# Designing an antibody Fv against Amylibacter thymidylate synthase

The target is thymidylate synthase from Amylibacter, possibly a single domain of it: MTIENKRFFRNQDILATTMDGEVVMMSVDDGTYFSLSSGVGALVWELLETPKSIGELVAAIQQDFEVTTKECESDVRDLLKSLQKQKLVEQEA

The starting Fv, numbered sequentially along each chain, is: VH: QVQLKESGPGLVAPSQSLSITCTVSGFSLTGDPVNWIRQPPGKGLEWLGMIWSKGDTFYNSALKSRLSITKDNSKSQVFLKMNSLQTDDTARYYCARTAYKRLFAPAIEYWGQGTLVTVSA VL: DIQMTQTTSSLSASLGDRVTISCRASHDIGKSLNWYQQKPDGTLKLLIYYAKYLASGVPSRFSGSGSGTDYSLTISNLEQEDVATYFCQQSLIYPLTFGGGTKLEIK

This is the structural model for those sequences.
Amino acid sequence: MTIENKRFFRNQDILATTMDGEVVMMSVDDGTYFSLSSGVGALVWELLETPKSIGELVAAIQQDFEVTTKECESDVRDLLKSLQKQKLVEQEA
Amino acid sequence: QVQLKESGPGLVAPSQSLSITCTVSGFSLTGDPVNWIRQPPGKGLEWLGMIWSKGDTFYNSALKSRLSITKDNSKSQVFLKMNSLQTDDTARYYCARTAYKRLFAPAIEYWGQGTLVTVSA
Amino acid sequence: DIQMTQTTSSLSASLGDRVTISCRASHDIGKSLNWYQQKPDGTLKLLIYYAKYLASGVPSRFSGSGSGTDYSLTISNLEQEDVATYFCQQSLIYPLTFGGGTKLEIK
């Protein structure tokens, strides 16, 4: 029942480009622009090209960044929740 | 030390154009983006737009038709141009550098002192 | 656009007090929330990034919290130098937007 057992993937209808370590994403539906503007946020977006669990995302982030598992898991959960509400990321059924 | 300093005209007549120069030091414009923000007297902050290191720009949609942000990397200068000024464009204008932090959020970490521009007949 | 609301426009407190400044986003911003301090002379300084992390050189009496749409800045052990206006700002959706500011005064 926890969110870390489910897989997430990026919405394939989102146009995205990288600028200065920032991923700028545009919603096709209304032309809204979104930013993932840290190395970790950009890494998360890249990893979600294919479905990933929270555990997989945390493990990948920790290979490139010094961060505790607990801190990283919390931040990834909050980011995914926000991106899902903005329809940038979807959850597998 | 990262520093940004705005230099502007001080007083401008309505319907004229505003030009402000942001001179930077302690970082390269080829590596870091610069934002423009303004604050009318007694009011809050309004983000005007930005220029990324490669020269791409994004403007606040409310002002997009009047704004142009450009830069000269070799002079370490970023330029704000705003056309068709009105008295409600009176504000302190800031340039500021985005910092990309280790975690998820961009932040506007380094600010210029701001320059006051008064639009008056 | 994301609207950022600071319902308290000014706040008076005494030296040594603990104060909390609130900020609400119209949409879930996933902790993509920064806090800035503007001194009376107009100079601006980043205090908090990503809702909770202290910017370089910021005293530990400042702290940030929140998630989703509701955020707060707390200043413990208030000092005279903390007289300033405090702005929240979201960085998830362009255009970047600021709250209206909360002016803190010492009574």

All structures and outcomes here are model predictions, with none tested experimentally.

## Trial 1

With heavy-chain p.Lys101Ser/p.Phe104Ser/p.Ala105Gly in CDR-H3, the Fv is predicted to bind better. Phe104 rests against the target's Val40, Asp75, Val76 and Leu79, whereas Ser104 makes a backbone hydrogen bond to target Ser37. Positions 101 and 105 only graze the target before and after. Smaller residues may let the loop settle differently, but no single mutation can be credited. This becomes the baseline.

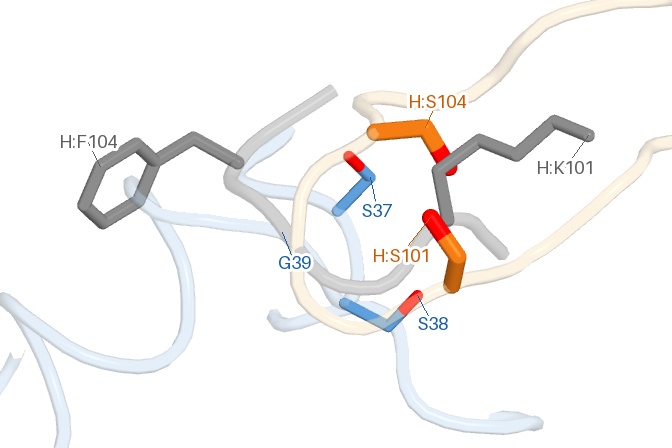
Heavy-chain p.Phe104Ser/p.Lys101Ser near target Ser37, Ser38 and Gly39, with old side chains gray, new ones orange and target residues blue. In every panel, a dashed line is a polar contact in that particular model; the text counts only contacts that most of the models share.

## Trial 2

According to the model, heavy-chain p.Pro106Lys likely enhances binding. In CDR-H3, proline simply lies against target Ser37, while lysine forms a salt bridge with target Glu22 and a hydrogen bond to Ser35. Placing a positive charge beside that carboxylate probably helps. Heavy-chain Leu103 also gains a backbone hydrogen bond with target Val40, and light-chain Asp28 and Gly30 now bond to target Ser82. Lys106 joins the baseline.

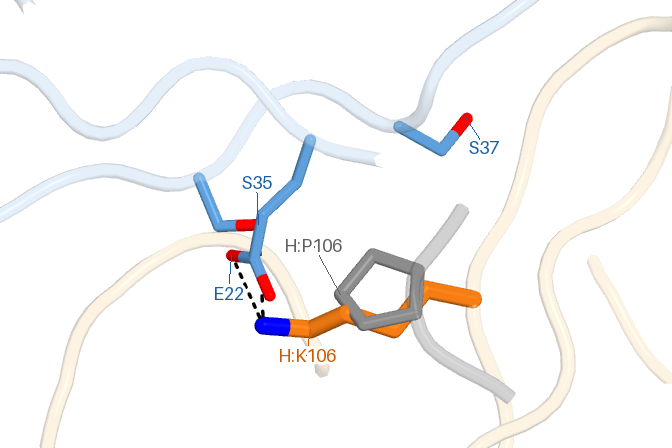
Heavy-chain p.Pro106Lys beside target Glu22, Ser35 and Ser37.

## Trial 3

Modelling heavy-chain p.Asp32Asn/p.Trp52Ser suggests far poorer binding. Asp32 in CDR-H1 only brushes target Asp20, but Trp52 in CDR-H2 covers target Met19, Asp20, Glu22 and Val24 and hydrogen-bonds to Glu22. The variant cannot be placed reliably on the target, so its contacts are unknown. Losing the broad indole ring is the likelier cause, though this trial doesn't isolate it. The baseline stays.

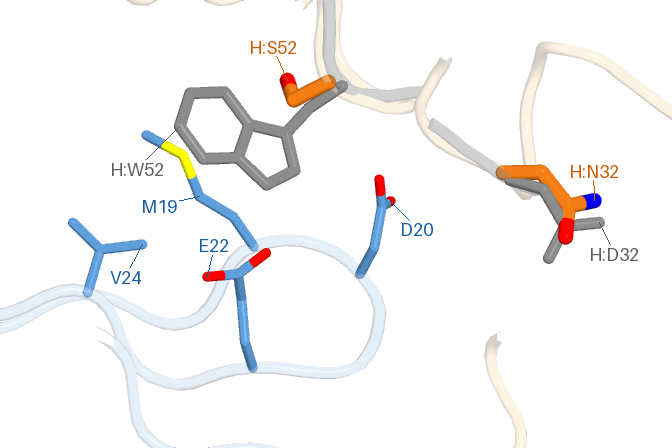
Heavy-chain p.Trp52Ser/p.Asp32Asn overlaid on the baseline pose, with target Met19, Asp20, Glu22 and Val24.

## Trial 4

Heavy-chain p.Leu103Phe and light-chain p.Asp28Glu together have no net effect on predicted binding. Phe103 keeps leucine's backbone bond with target Val40 and its contact with Phe65, adding packing against Val40 and Val67. In CDR-L1, the longer Glu28 loses aspartate's hydrogen bond to target Ser82 and salt bridge with Lys85. A gain and a loss may cancel. Neither mutation is kept.

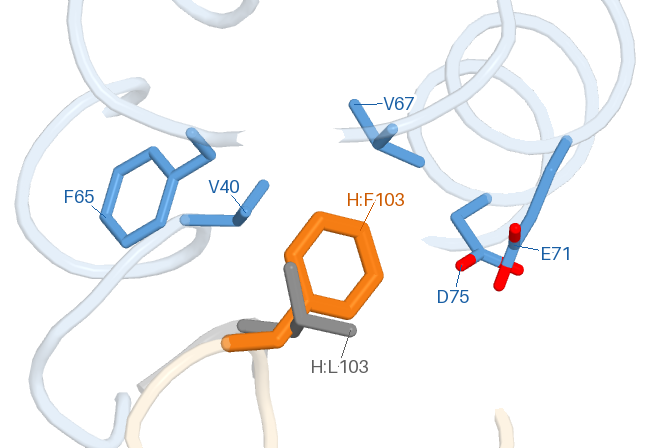
Heavy-chain p.Leu103Phe among target Val40, Phe65 and Val67.

## Trial 5

With heavy-chain p.Ser101Val/p.Ser104Phe in place, the Fv is expected to bind about the same. Both serines touch the target only lightly in this baseline. Val101 makes no lasting contact, while the restored Phe104 nestles against target Val40, Val44, Asp75, Val76 and Leu79. Meanwhile, heavy-chain Trp52 and Tyr100 lose some packing around target Asp20 and Glu22, perhaps offsetting that added burial. The serines stay.

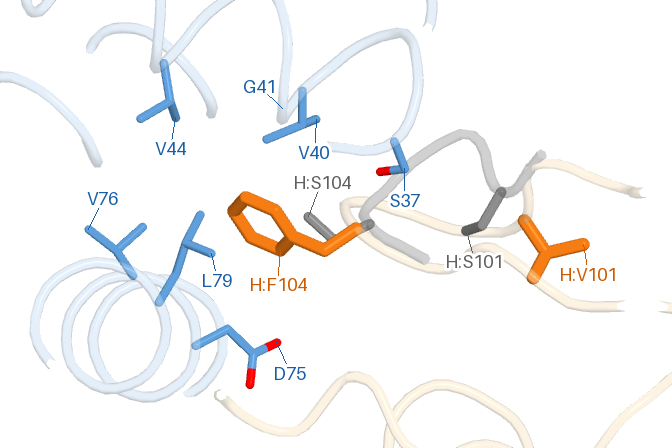
Heavy-chain p.Ser104Phe/p.Ser101Val with target Val40, Val44, Val76 and Leu79.

## Trial 6

The model indicates that light-chain p.Asp28Gly/p.Ile93Val/p.Tyr94Arg likely weakens binding greatly. Gly28 loses the salt bridge with target Lys85, and in CDR-L3, Val93 gives up isoleucine's contact with target Phe34. Arg94 makes a salt bridge with target Glu22, but its backbone pairs with Ser35, where tyrosine's pairs with Tyr33. The Fv sits differently, and heavy-chain Tyr100 loses its hold on target Asp20 and Glu22. The new charge pair apparently cannot compensate. All three are dropped.

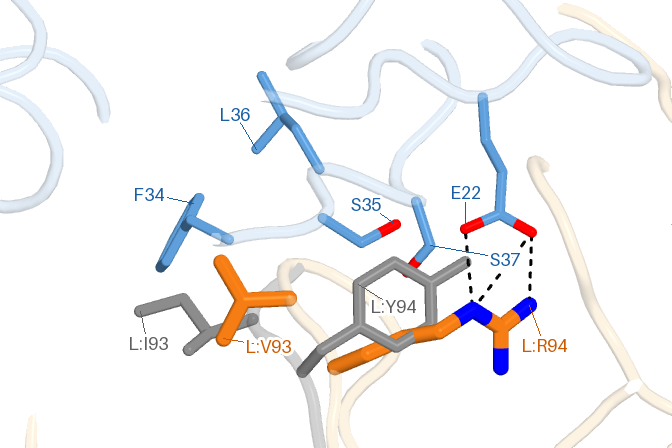
Light-chain p.Tyr94Arg/p.Ile93Val near target Glu22, Phe34 and Ser35, with the baseline overlaid on the new pose.

## Trial 7

Modelling heavy-chain p.Phe58Ser/p.Leu103Asn points to much poorer binding. Phe58 in CDR-H2 leans on target Tyr33, and Leu103 meets target Phe65 and Val40, but neither replacement holds a contact. Heavy-chain Trp52 also loses its hydrogen bond to target Glu22. Small polar side chains seem ill suited to these aromatic neighbours, though the two effects can't be separated. The baseline stands.

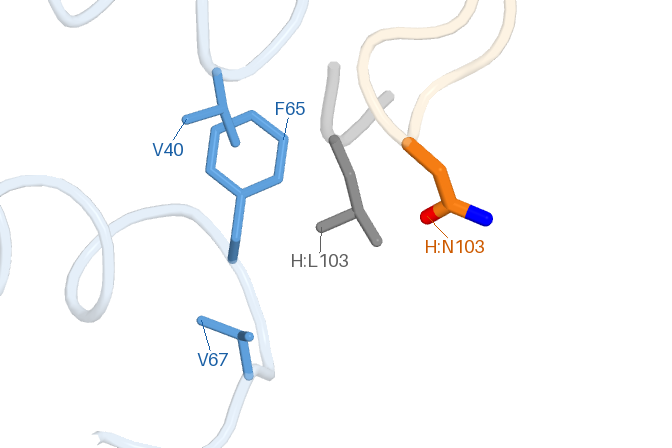
Heavy-chain p.Leu103Asn near target Val40, Phe65 and Val67.

## Trial 8

Introducing light-chain p.Ser32Tyr/p.Leu92Phe brings a predicted improvement in binding. Ser32 in CDR-L1 has no stable contact, whereas tyrosine reaches target Leu36. In CDR-L3, Phe92 keeps leucine's backbone bond with target Ser35 and adds packing against Phe34, Leu83 and Gln86. The rings plausibly cover a largely hydrophobic patch between strand and helix, although either could supply most of the gain. Both enter the baseline.

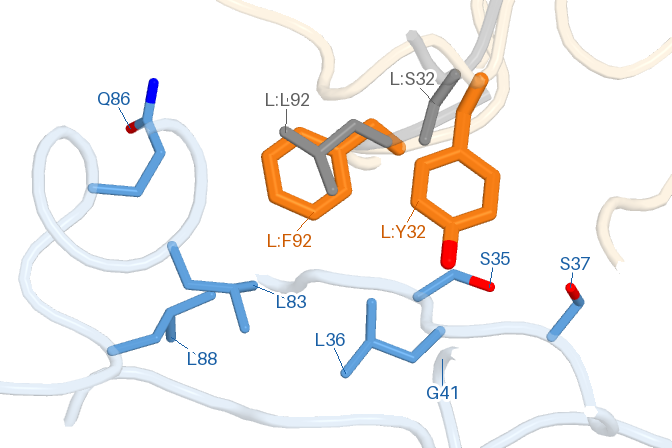
Light-chain p.Leu92Phe/p.Ser32Tyr with target Ser35, Leu36, Leu83 and Gln86.

## Trial 9

With light-chain p.Gly30Ala, the Fv is predicted to bind much as before. This CDR-L1 glycine skims target Ser82, and alanine skims both Ser82 and Leu79. The methyl group seems to fit without burying much surface. Gly30 stays.

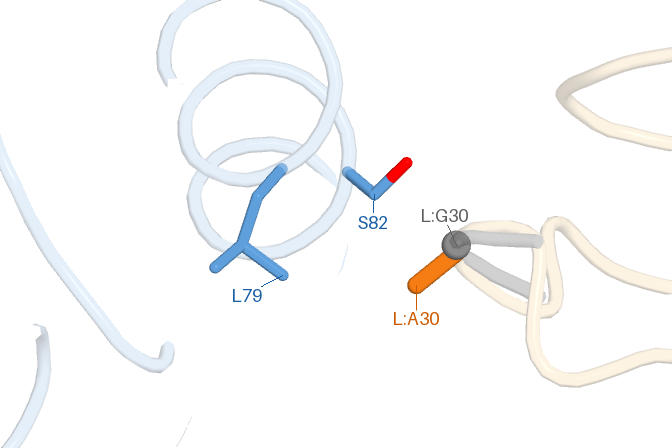
Light-chain p.Gly30Ala beside target Leu79 and Ser82.

## Trial 10

Going by the model, heavy-chain p.Pro33Ser likely diminishes binding. The CDR-H1 proline sits against target Asp20, which serine hardly reaches. Heavy-chain Tyr100 also loses its contacts with target Glu22, and Lys106 its hydrogen bond to target Ser35, so the rigid ring may help organize its neighbours. Proline is retained.

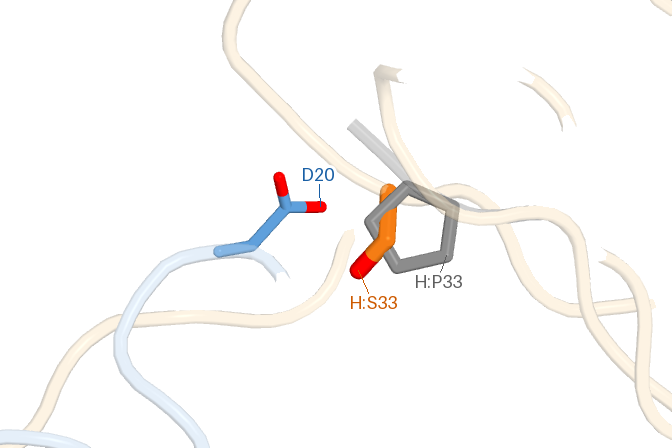
Heavy-chain p.Pro33Ser next to target Asp20.

## Trial 11

Modelling heavy-chain p.Phe58Met suggests essentially unchanged binding. Methionine lies against target Tyr33 as phenylalanine does, so nonpolar bulk appears sufficient here, even without a ring. The baseline keeps Phe58.

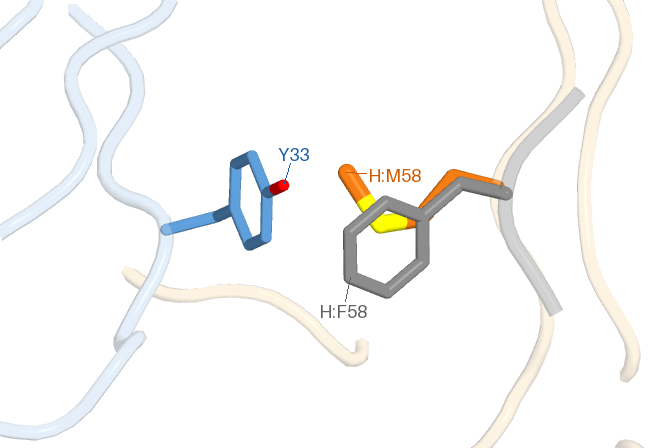
Heavy-chain p.Phe58Met beside target Tyr33.

## Trial 12

Combining heavy-chain p.Phe58Met with light-chain p.Leu96Tyr impairs predicted binding. Met58 again meets target Tyr33 and is neutral alone, which points to Tyr96 in CDR-L3. Neither leucine nor tyrosine there holds a target contact, so the effect is presumably indirect. Heavy-chain Tyr100 does slip off target Gly21, and light-chain Asp28 loses a backbone bond to target Gln86. Neither mutation is kept.

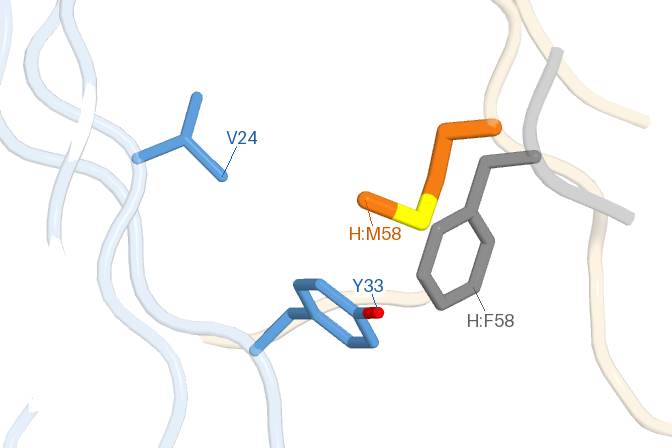
Heavy-chain p.Phe58Met with target Val24 and Tyr33.

## Trial 13

With heavy-chain p.Tyr100Ile, the Fv is expected to bind worse. This CDR-H3 tyrosine spans target Asp20, Gly21 and Glu22 and hydrogen-bonds to Glu22. Isoleucine, shorter and without a hydroxyl, keeps only the Asp20 contact, and heavy-chain Lys106 loses its bond to target Ser35. This acidic turn seems to favor both reach and a hydrogen-bond donor. Tyr100 stays.

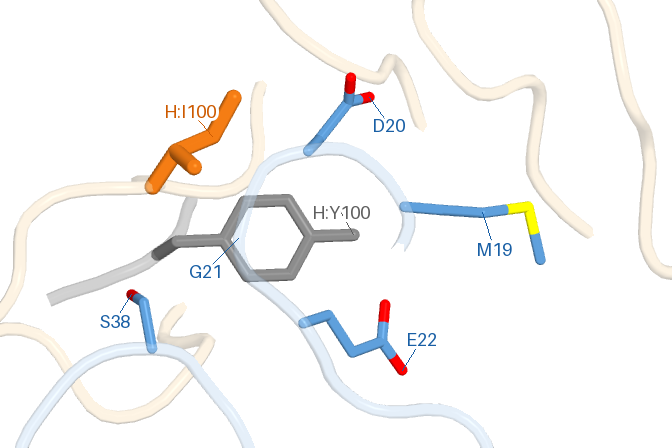
Heavy-chain p.Tyr100Ile near target Asp20, Gly21 and Glu22.

## Trial 14

In the model, heavy-chain p.Asp56Val likely has little effect on binding. Both residues rest against target Met19 from CDR-H2, so the charge seems dispensable and a nonpolar replacement offers no clear advantage. The baseline is unchanged.

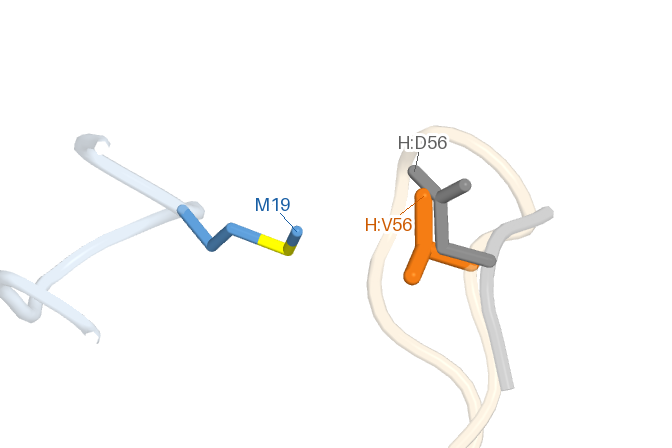
Heavy-chain p.Asp56Val beside target Met19.

## Trial 15

Modelling heavy-chain p.Trp52His/p.Tyr100His suggests far weaker binding. His52 still contacts target Met19 and Asp20 and hydrogen-bonds to Glu22, but lacks tryptophan's packing against Glu22. His100 keeps none of tyrosine's contacts, and heavy-chain Leu103 loses its backbone bond with target Val40. The smaller rings probably cover the turn too sparsely. Both are discarded.

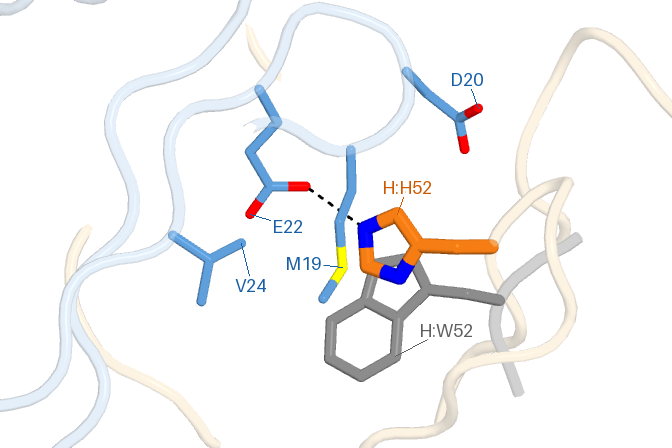
Heavy-chain p.Trp52His with target Met19, Asp20, Glu22 and Val24.

## Trial 16

Pairing heavy-chain p.Pro33Ser with light-chain p.Ala55Gln lowers predicted binding. Ser33 again makes only glancing contact with target Asp20, and position 55 in CDR-L2 has no stable target contact as either residue. The result resembles Ser33 alone, so losing proline probably accounts for it. The baseline stays.

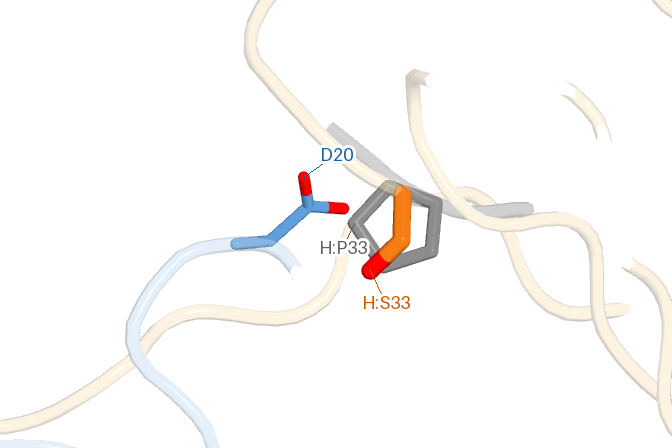
Heavy-chain p.Pro33Ser near target Asp20.

## What this target wants from a binder

The best design is the trial 8 baseline, carrying heavy-chain p.Lys101Ser/p.Phe104Ser/p.Ala105Gly/p.Pro106Lys and light-chain p.Ser32Tyr/p.Leu92Phe. It has a confidently modelled interface and is predicted to bind far better than the starting Fv.

Its sequence is: VH: QVQLKESGPGLVAPSQSLSITCTVSGFSLTGDPVNWIRQPPGKGLEWLGMIWSKGDTFYNSALKSRLSITKDNSKSQVFLKMNSLQTDDTARYYCARTAYSRLSGKAIEYWGQGTLVTVSA VL: DIQMTQTTSSLSASLGDRVTISCRASHDIGKYLNWYQQKPDGTLKLLIYYAKYLASGVPSRFSGSGSGTDYSLTISNLEQEDVATYFCQQSFIYPLTFGGGTKLEIK

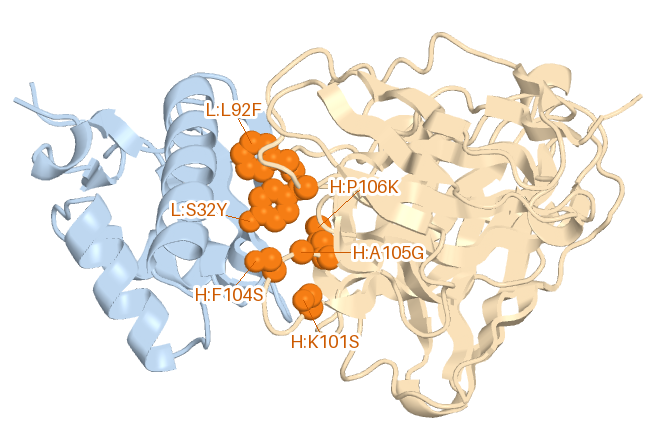
The final complex, with the target pale blue, the Fv pale orange and side chains that differ from the start as orange spheres.

Around the target's acidic Asp20 and Glu22, the predictions favor large aromatic hydrogen-bond donors (heavy-chain Trp52 and Tyr100, light-chain Tyr94), a positive charge at heavy-chain 106 and proline at heavy-chain 33.

Along the target's Tyr33 to Leu36 strand, they favor backbone pairing by light-chain 92 and 94, with the aromatic pair of light-chain Tyr32 and Phe92 covering nearby hydrophobic surface. Heavy-chain 58 and 103 appear to want bulky nonpolar side chains against target Tyr33 and Phe65. On the target's helix, the model pairs light-chain Lys31 and Lys52 with the acidic Asp75 and Asp78 patch, and light-chain Asp28 with Lys85.

The predictions argue against shrinking the aromatics around target Glu22, making heavy-chain 58 and 103 both small and polar, or putting tyrosine at light-chain 96. Heavy-chain 56 and light-chain 30 tolerate the small changes tried, with no predicted gain.